Scientist: We have a minibinder against a DUF7691 domain-containing protein.

The target sequence is: MSSSLSVYLLDVAATRALVGSRNDQLLEVISDRFGDDLARDDNYFSYEIEQGAPKAYEALRAVVHGGPFSDEEDHAFQYGYAYKRLCSLTGSFLDNSSFTPHRGDWLSVVDQGLKALGITAVSVEEFSYGGLPSPLPYTFIPGCGEWTPGQIAQALEQFEATKRAVDESGEAPPLEPEVVDAVMQCLGWMRHAQERPGFGVIGFRS

The starting design is: GIYRFMKAFLSEEEAKKIYQMLEDKSNSDETSAEAFQKLYEDIVEELKKSPNLSPENLPLLALFIRGHIASLSKEARAR

Predicted starting complex, target first:
């Protein structure tokens, strides 16, 4: 069984603020410009929709309005994918080649690599277990989490401190090449965000 | 796509002006945080001048434009 991590570069606070904004103009624009994509999602989830899950647009409307949400736990996934759609519109997709596809324990392995490099302000497991923003109901799939601008700044400072220590000592942590590639990809995401005031990263695990 | 999105909020003349500012950046070699912020601020000032853009929609349009600017720099770097 393989998983995939989708990662978006965006203004985290402004994107979260769309949840519960009641911005009906946003809903109209999405319906007009992305109606084909919503229809494809409905076809993909046609069985779940027949079982009572909201359609893609209904889920998006609930997210933008801040409710009401279905009481059924089996329907919450649609709100997660609706939020993912908002993130894809306010931001841009980041290179995730080290994370799609990946094995079940991979995020934990990469987090061990980050910690070995002194990076503790962010984790990739955040994207599995962080949660959707309030008041969205909990979803196991998609997992969702975020790295704020402050967390990214701290993580990059931690990495720079480790680089200086390694330069002085001549000793670097022994990491497998595959883990190095993934950690460098994460650092690349952080640098893209650092270049853009107010930007961070929101990730979705499916 | 961003041009048609802007026309949901702006007159054609206003949208053309903003689109030209984005095109000028797309053709630029400048990729710094300062250049990103400068372009965004210049566009927000132009949006504030619009008699057609409601105050409640300015933040929404600005948000989408910020995402587009960020994408331009990423695409230029990928080349």

How does it sit on the target?

Colleague: Every structure and outcome here is a prediction, as none of these binders has been made or tested. Binder helix 4 lays L60, L63 and F64 against a largely hydrophobic patch formed by target A14, L18, L26, L89 and T90. Farther along, its R66, A70, K74 and R77 meet a more polar region that includes target D11, H192 and R196. Helix 1 brings F5, A8 and F9 to target V29, while F36 in helix 3 rests against target R196, P197 and F199.

Scientist: The first round is G67W. What does the glycine touch, and what happens?

Colleague: G67, in helix 4, just grazes target T90 and F199. Predicted binding is greatly reduced with tryptophan, and the binder has no reliable placement. The helix probably runs too close to the target here to admit a large ring.

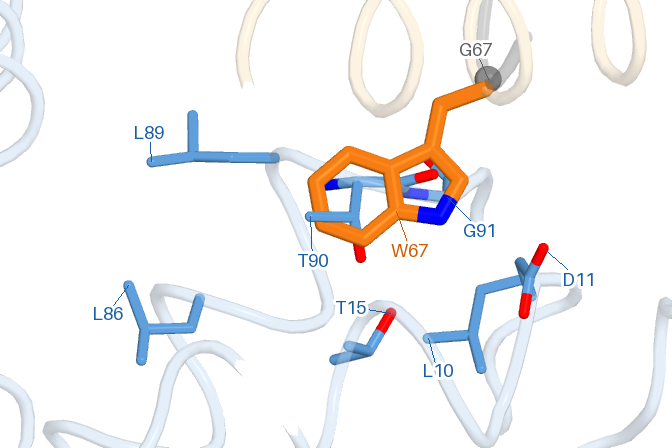
G67W overlaid on the earlier pose near target L89, T90 and G91, with the old side chain gray, the new one orange and target residues blue. In every panel, a dashed line is a polar contact in that particular model; only those that persist from model to model count as bonds in the text.

Scientist: What about L60K, where the leucine lies against target L26?

Colleague: It is predicted to be strongly deleterious, with no dependable bound arrangement. Lysine likely trades a hydrophobic contact for the cost of partly burying a charge.

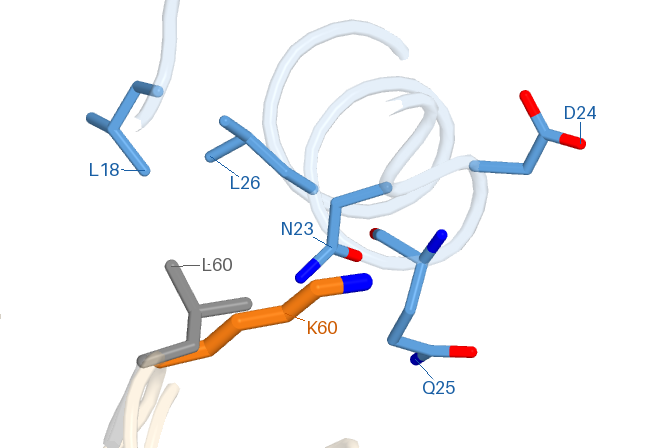
L60K overlaid on the earlier pose, near target L18, Q25 and L26.

Scientist: Back at the glycine beside target T90 and F199, how does G67V do?

Colleague: It underperforms badly in silico, and its position on the target is uncertain. Valine is much smaller than tryptophan, but its branch next to the backbone may still crowd the interface.

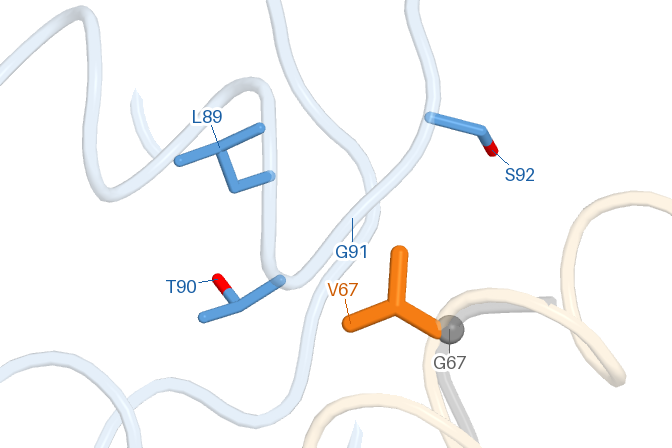
G67V overlaid on the earlier pose, beside target L89, T90, G91 and S92.

Scientist: Next is L63F. That leucine contacts target A14, L18 and T90.

Colleague: Predicted binding is essentially unchanged, so leucine stays. Phenylalanine meets the same residues, suggesting that this patch accepts either hydrophobic shape. Elsewhere, gains and losses may offset each other: binder N57 gains a hydrogen bond to target Q25, for example, while binder L60 leaves target L26.

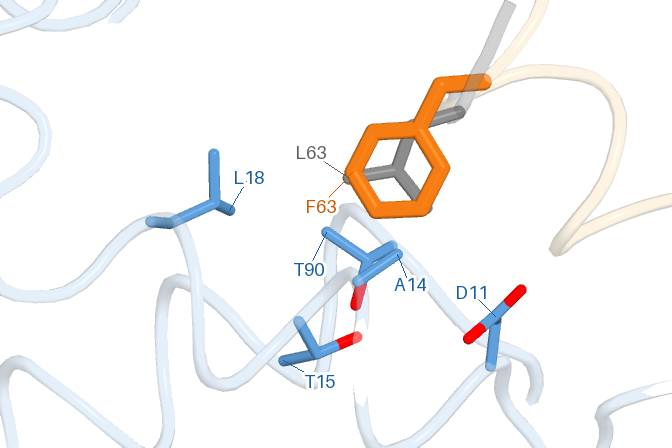
L63F among target A14, L18 and T90.

Scientist: And S71T, at a helix 4 serine that only brushes target S92?

Colleague: On the starting design, it is predicted to impair binding and is set aside. No trustworthy complex emerges, so the contacts cannot say why an added methyl group hurts.

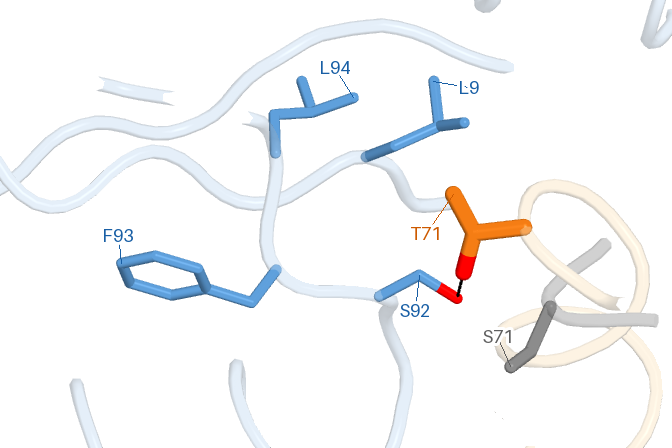
S71T near target L9, S92, F93 and L94.

Scientist: G67Q puts a flexible, polar side chain where glycine skims target T90 and F199. What follows?

Colleague: Predicted binding is sharply reduced, with no convincing fit. Aromatic, branched and polar replacements all fare alike, which points to a lack of room at position 67.

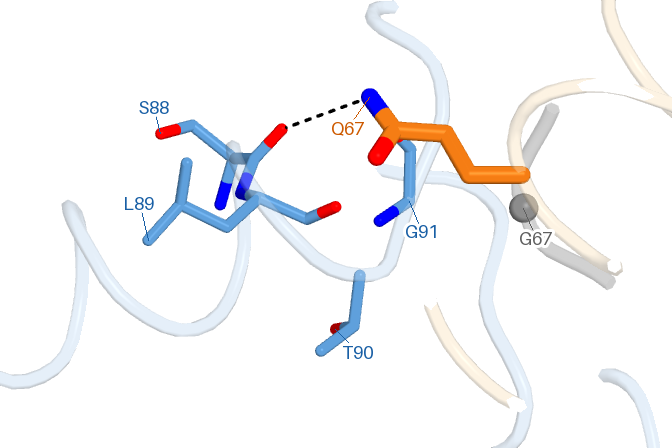
G67Q beside target S88, L89, T90 and G91.

Scientist: How about F64I? The phenylalanine sits against target L26, L89 and T90.

Colleague: This one outperforms the start in silico and becomes the best design so far. Isoleucine keeps target L89 and T90 but gives up L26, which binder F5 now reaches. Binder F36 loses target P197, and binder K74 loses its hydrogen bond to the backbone of target F93. The smaller hydrophobic side chain may let helices 1 and 4 settle well enough to outweigh those losses.

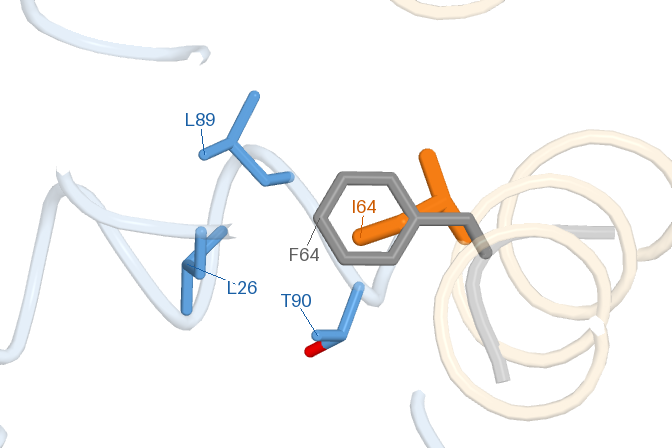
F64I with target L26, L89 and T90.

Scientist: With F64I carried forward, the next substitution is R66L. What does the arginine do?

Colleague: From helix 4, it forms a salt bridge with target D11, donates a hydrogen bond to the backbone of target P197 and leans on target F199. Leucine is predicted to be very harmful, leaving the complex poorly defined. It cannot make those polar interactions, and its greasy branch may suit the surroundings poorly. This round alone cannot separate the two effects.

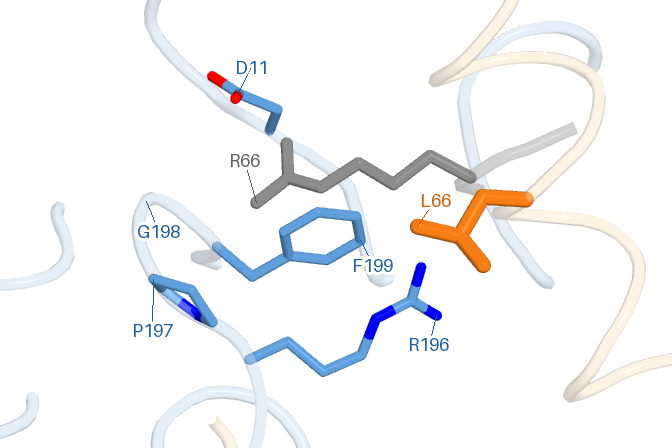
R66L near target D11, P197 and F199.

Scientist: What does A76T do, at a helix 4 alanine that scarcely reaches target H192?

Colleague: It is predicted to be neutral and is not kept. Threonine makes no lasting contact with the target, so the position seems peripheral.

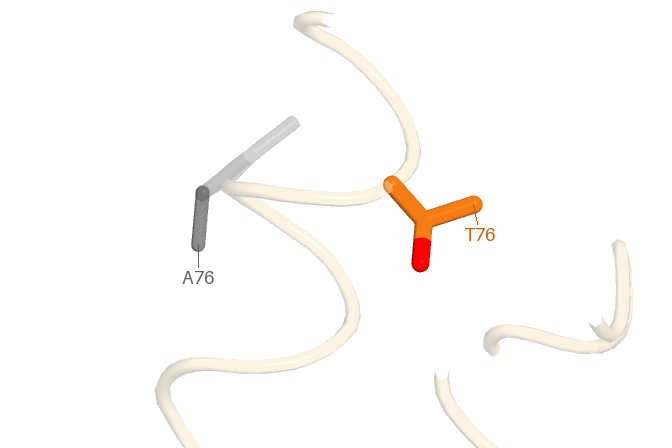
A76T with the old binder overlaid on the new pose and no target residue close enough to draw.

Scientist: Now S71T is made on the F64I design, where the serine again only grazes target S92. How does it fare?

Colleague: Predicted binding is greatly improved, making F64I/S71T the best design so far. T71 hydrogen-bonds to target S92. Binder K74 also bonds to S92 and regains the backbone of target F93, while binder R77 forms a salt bridge with target E195. This end of helix 4 appears to seat better as a whole. The same substitution was unfavorable with F64 present, so isoleucine at 64 may shift the helix enough to accommodate it.

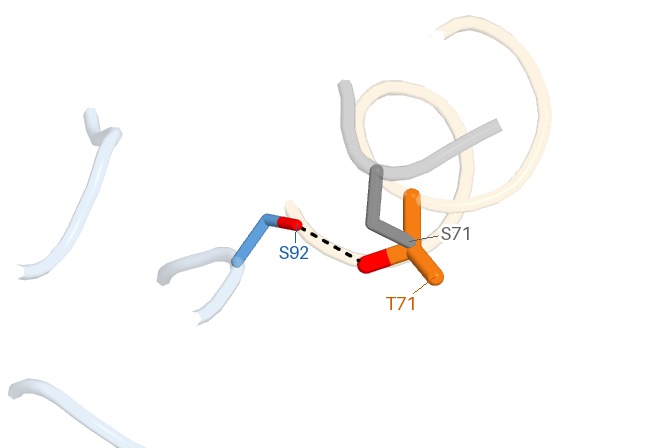
S71T beside target S92.

Scientist: From F64I/S71T, what about A70Q?

Colleague: A70, also in helix 4, lightly touches target L9, S92, R196 and F199. Glutamine is predicted to impair binding severely, and no clear docking results. An alanine with neighbors all around probably has little space to grow into, even when each contact is faint.

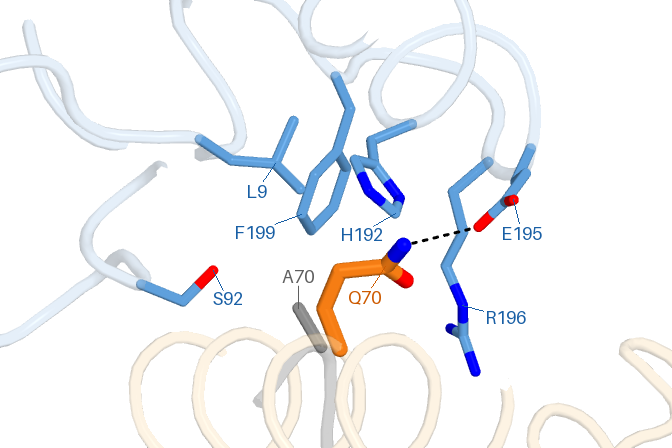
A70Q among target L9, S92, R196 and F199.

Scientist: Over in helix 1, F5W replaces a ring that lies against target L26 and V29.

Colleague: Predicted binding stays about level, so the substitution is not adopted. Tryptophan keeps target V29 and exchanges L26 for R33. Binder R4 gains a salt bridge with target D32, while binder A8 loses target V29. There seems to be room for the larger ring, but no net reward.

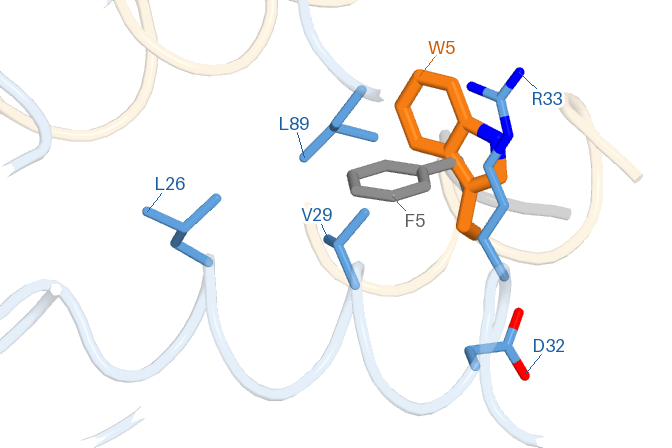
F5W with target L26, V29, D32 and R33.

Scientist: And E56Q, at a helix 4 glutamate with no persistent target contact?

Colleague: It is predicted to be harmless, without any advantage, and glutamate remains. Glutamine makes only a glancing contact with target N23, so the charge here probably matters little.

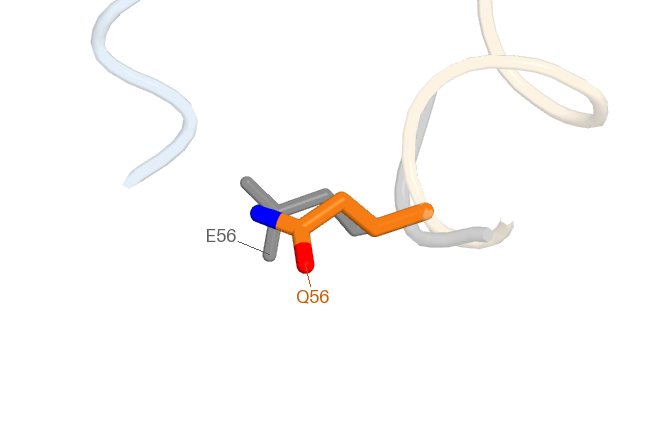
E56Q, with no target residue near enough to be shown.

Scientist: A70W returns to the alanine lightly surrounded by target L9, S92, R196 and F199. What is the result?

Colleague: It underperforms the best design so far by a wide margin in silico and cannot be placed reliably. Together with glutamine, this suggests that size is the problem at position 70, whether the side chain is polar or aromatic.

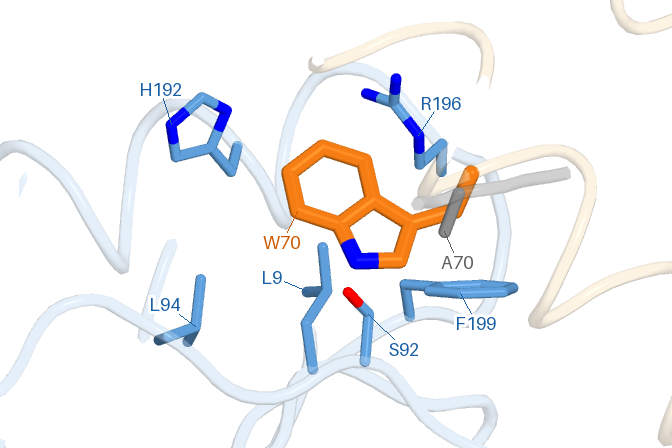
A70W among target L9, S92, H192, R196 and F199.

Scientist: R66G removes the side chain that engages target D11, P197 and F199. How does that compare?

Colleague: Predicted binding is about unchanged, and arginine is retained. The glycine backbone hydrogen-bonds to target R196. Binder Q37 gains a bond to that same residue as binder S73 loses one, and binder A70 settles against target F199. The salt bridge is therefore dispensable in this design, and its loss alone is unlikely to explain R66L. Glycine may allow a compensating adjustment that leucine obstructs, although the leucine variant also lacked S71T.

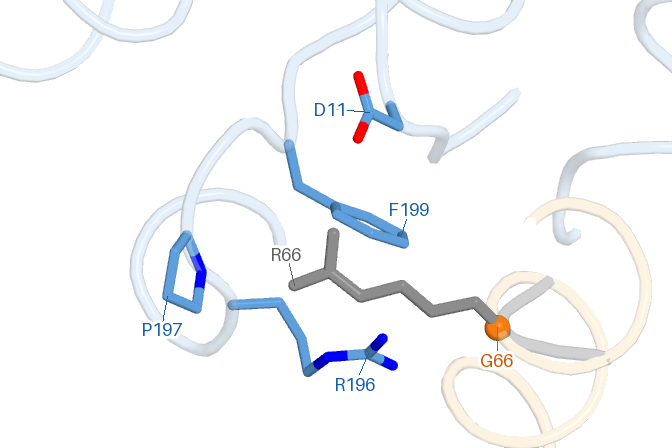
R66G near target D11, R196, P197 and F199.

Scientist: What about T71G, given the threonine's hydrogen bond to target S92?

Colleague: The substitution is predicted to be neutral, so threonine stays. Glycine bonds to target S92 through its backbone. Binder K74 loses its bond to S92, but binder A70 gains contact with target L9 and a backbone hydrogen bond to target R196. Threonine's side chain is apparently just one way to seat this stretch. The contacts do not fully explain why serine does less well.

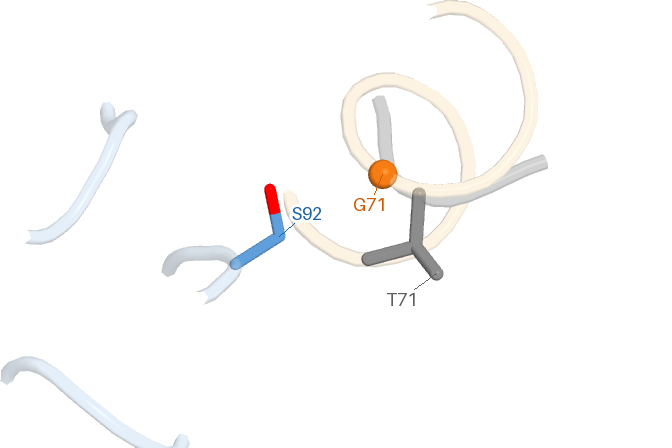
T71G beside target S92.

Scientist: How does F5I do, replacing the phenylalanine against target L26 and V29?

Colleague: It is predicted to be beneficial and is carried forward. Isoleucine contacts target V29 and R33, binder R4 forms a salt bridge with target D32, and binder A8 leaves target V29. Tryptophan gives the same changes without a benefit, so these contacts alone do not explain the gain. A compact aliphatic side chain may simply fit this surface more closely.

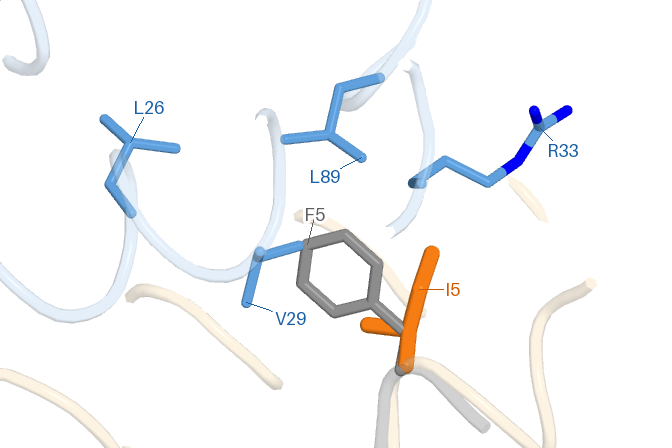
F5I with target L26, V29, R33 and L89.

Scientist: Which design is best overall?

Colleague: F5I/F64I/S71T, which far outperforms the start in silico and has a confidently predicted interface.

Its sequence is: GIYRIMKAFLSEEEAKKIYQMLEDKSNSDETSAEAFQKLYEDIVEELKKSPNLSPENLPLLALIIRGHIATLSKEARAR

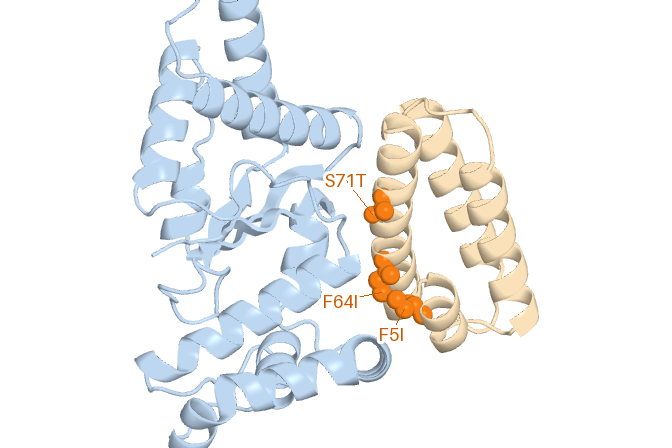
The whole final complex, with the target pale blue, the binder pale orange and the side chains of F5I/F64I/S71T as orange spheres.

Scientist: So what does this target want from a binder?

Colleague: The predictions favor a hydrophobic face on helix 4, with binder L60 against target L26, leucine or phenylalanine at 63 against target A14, L18 and T90, and isoleucine at 64 against target L89. Helix 1 adds I5 and F9 around target V29, with R4 pairing with target D32. At both 5 and 64, isoleucine is preferred to the aromatic residues tried.

Farther along helix 4, they favor polar contacts, from binder T71 and K74 to target S92 and from binder R77 to target E195. Threonine at 71 helps only with I64 in place, and glycine there does about as well. Position 66 accepts arginine, which pairs with target D11, or glycine. The modest changes tried at 56 and 76 make little difference.

For predicted binding, the things to avoid are lysine at 60, leucine at 66 and added bulk where the helix runs close to the target, so position 67 is best left as glycine and position 70 as alanine.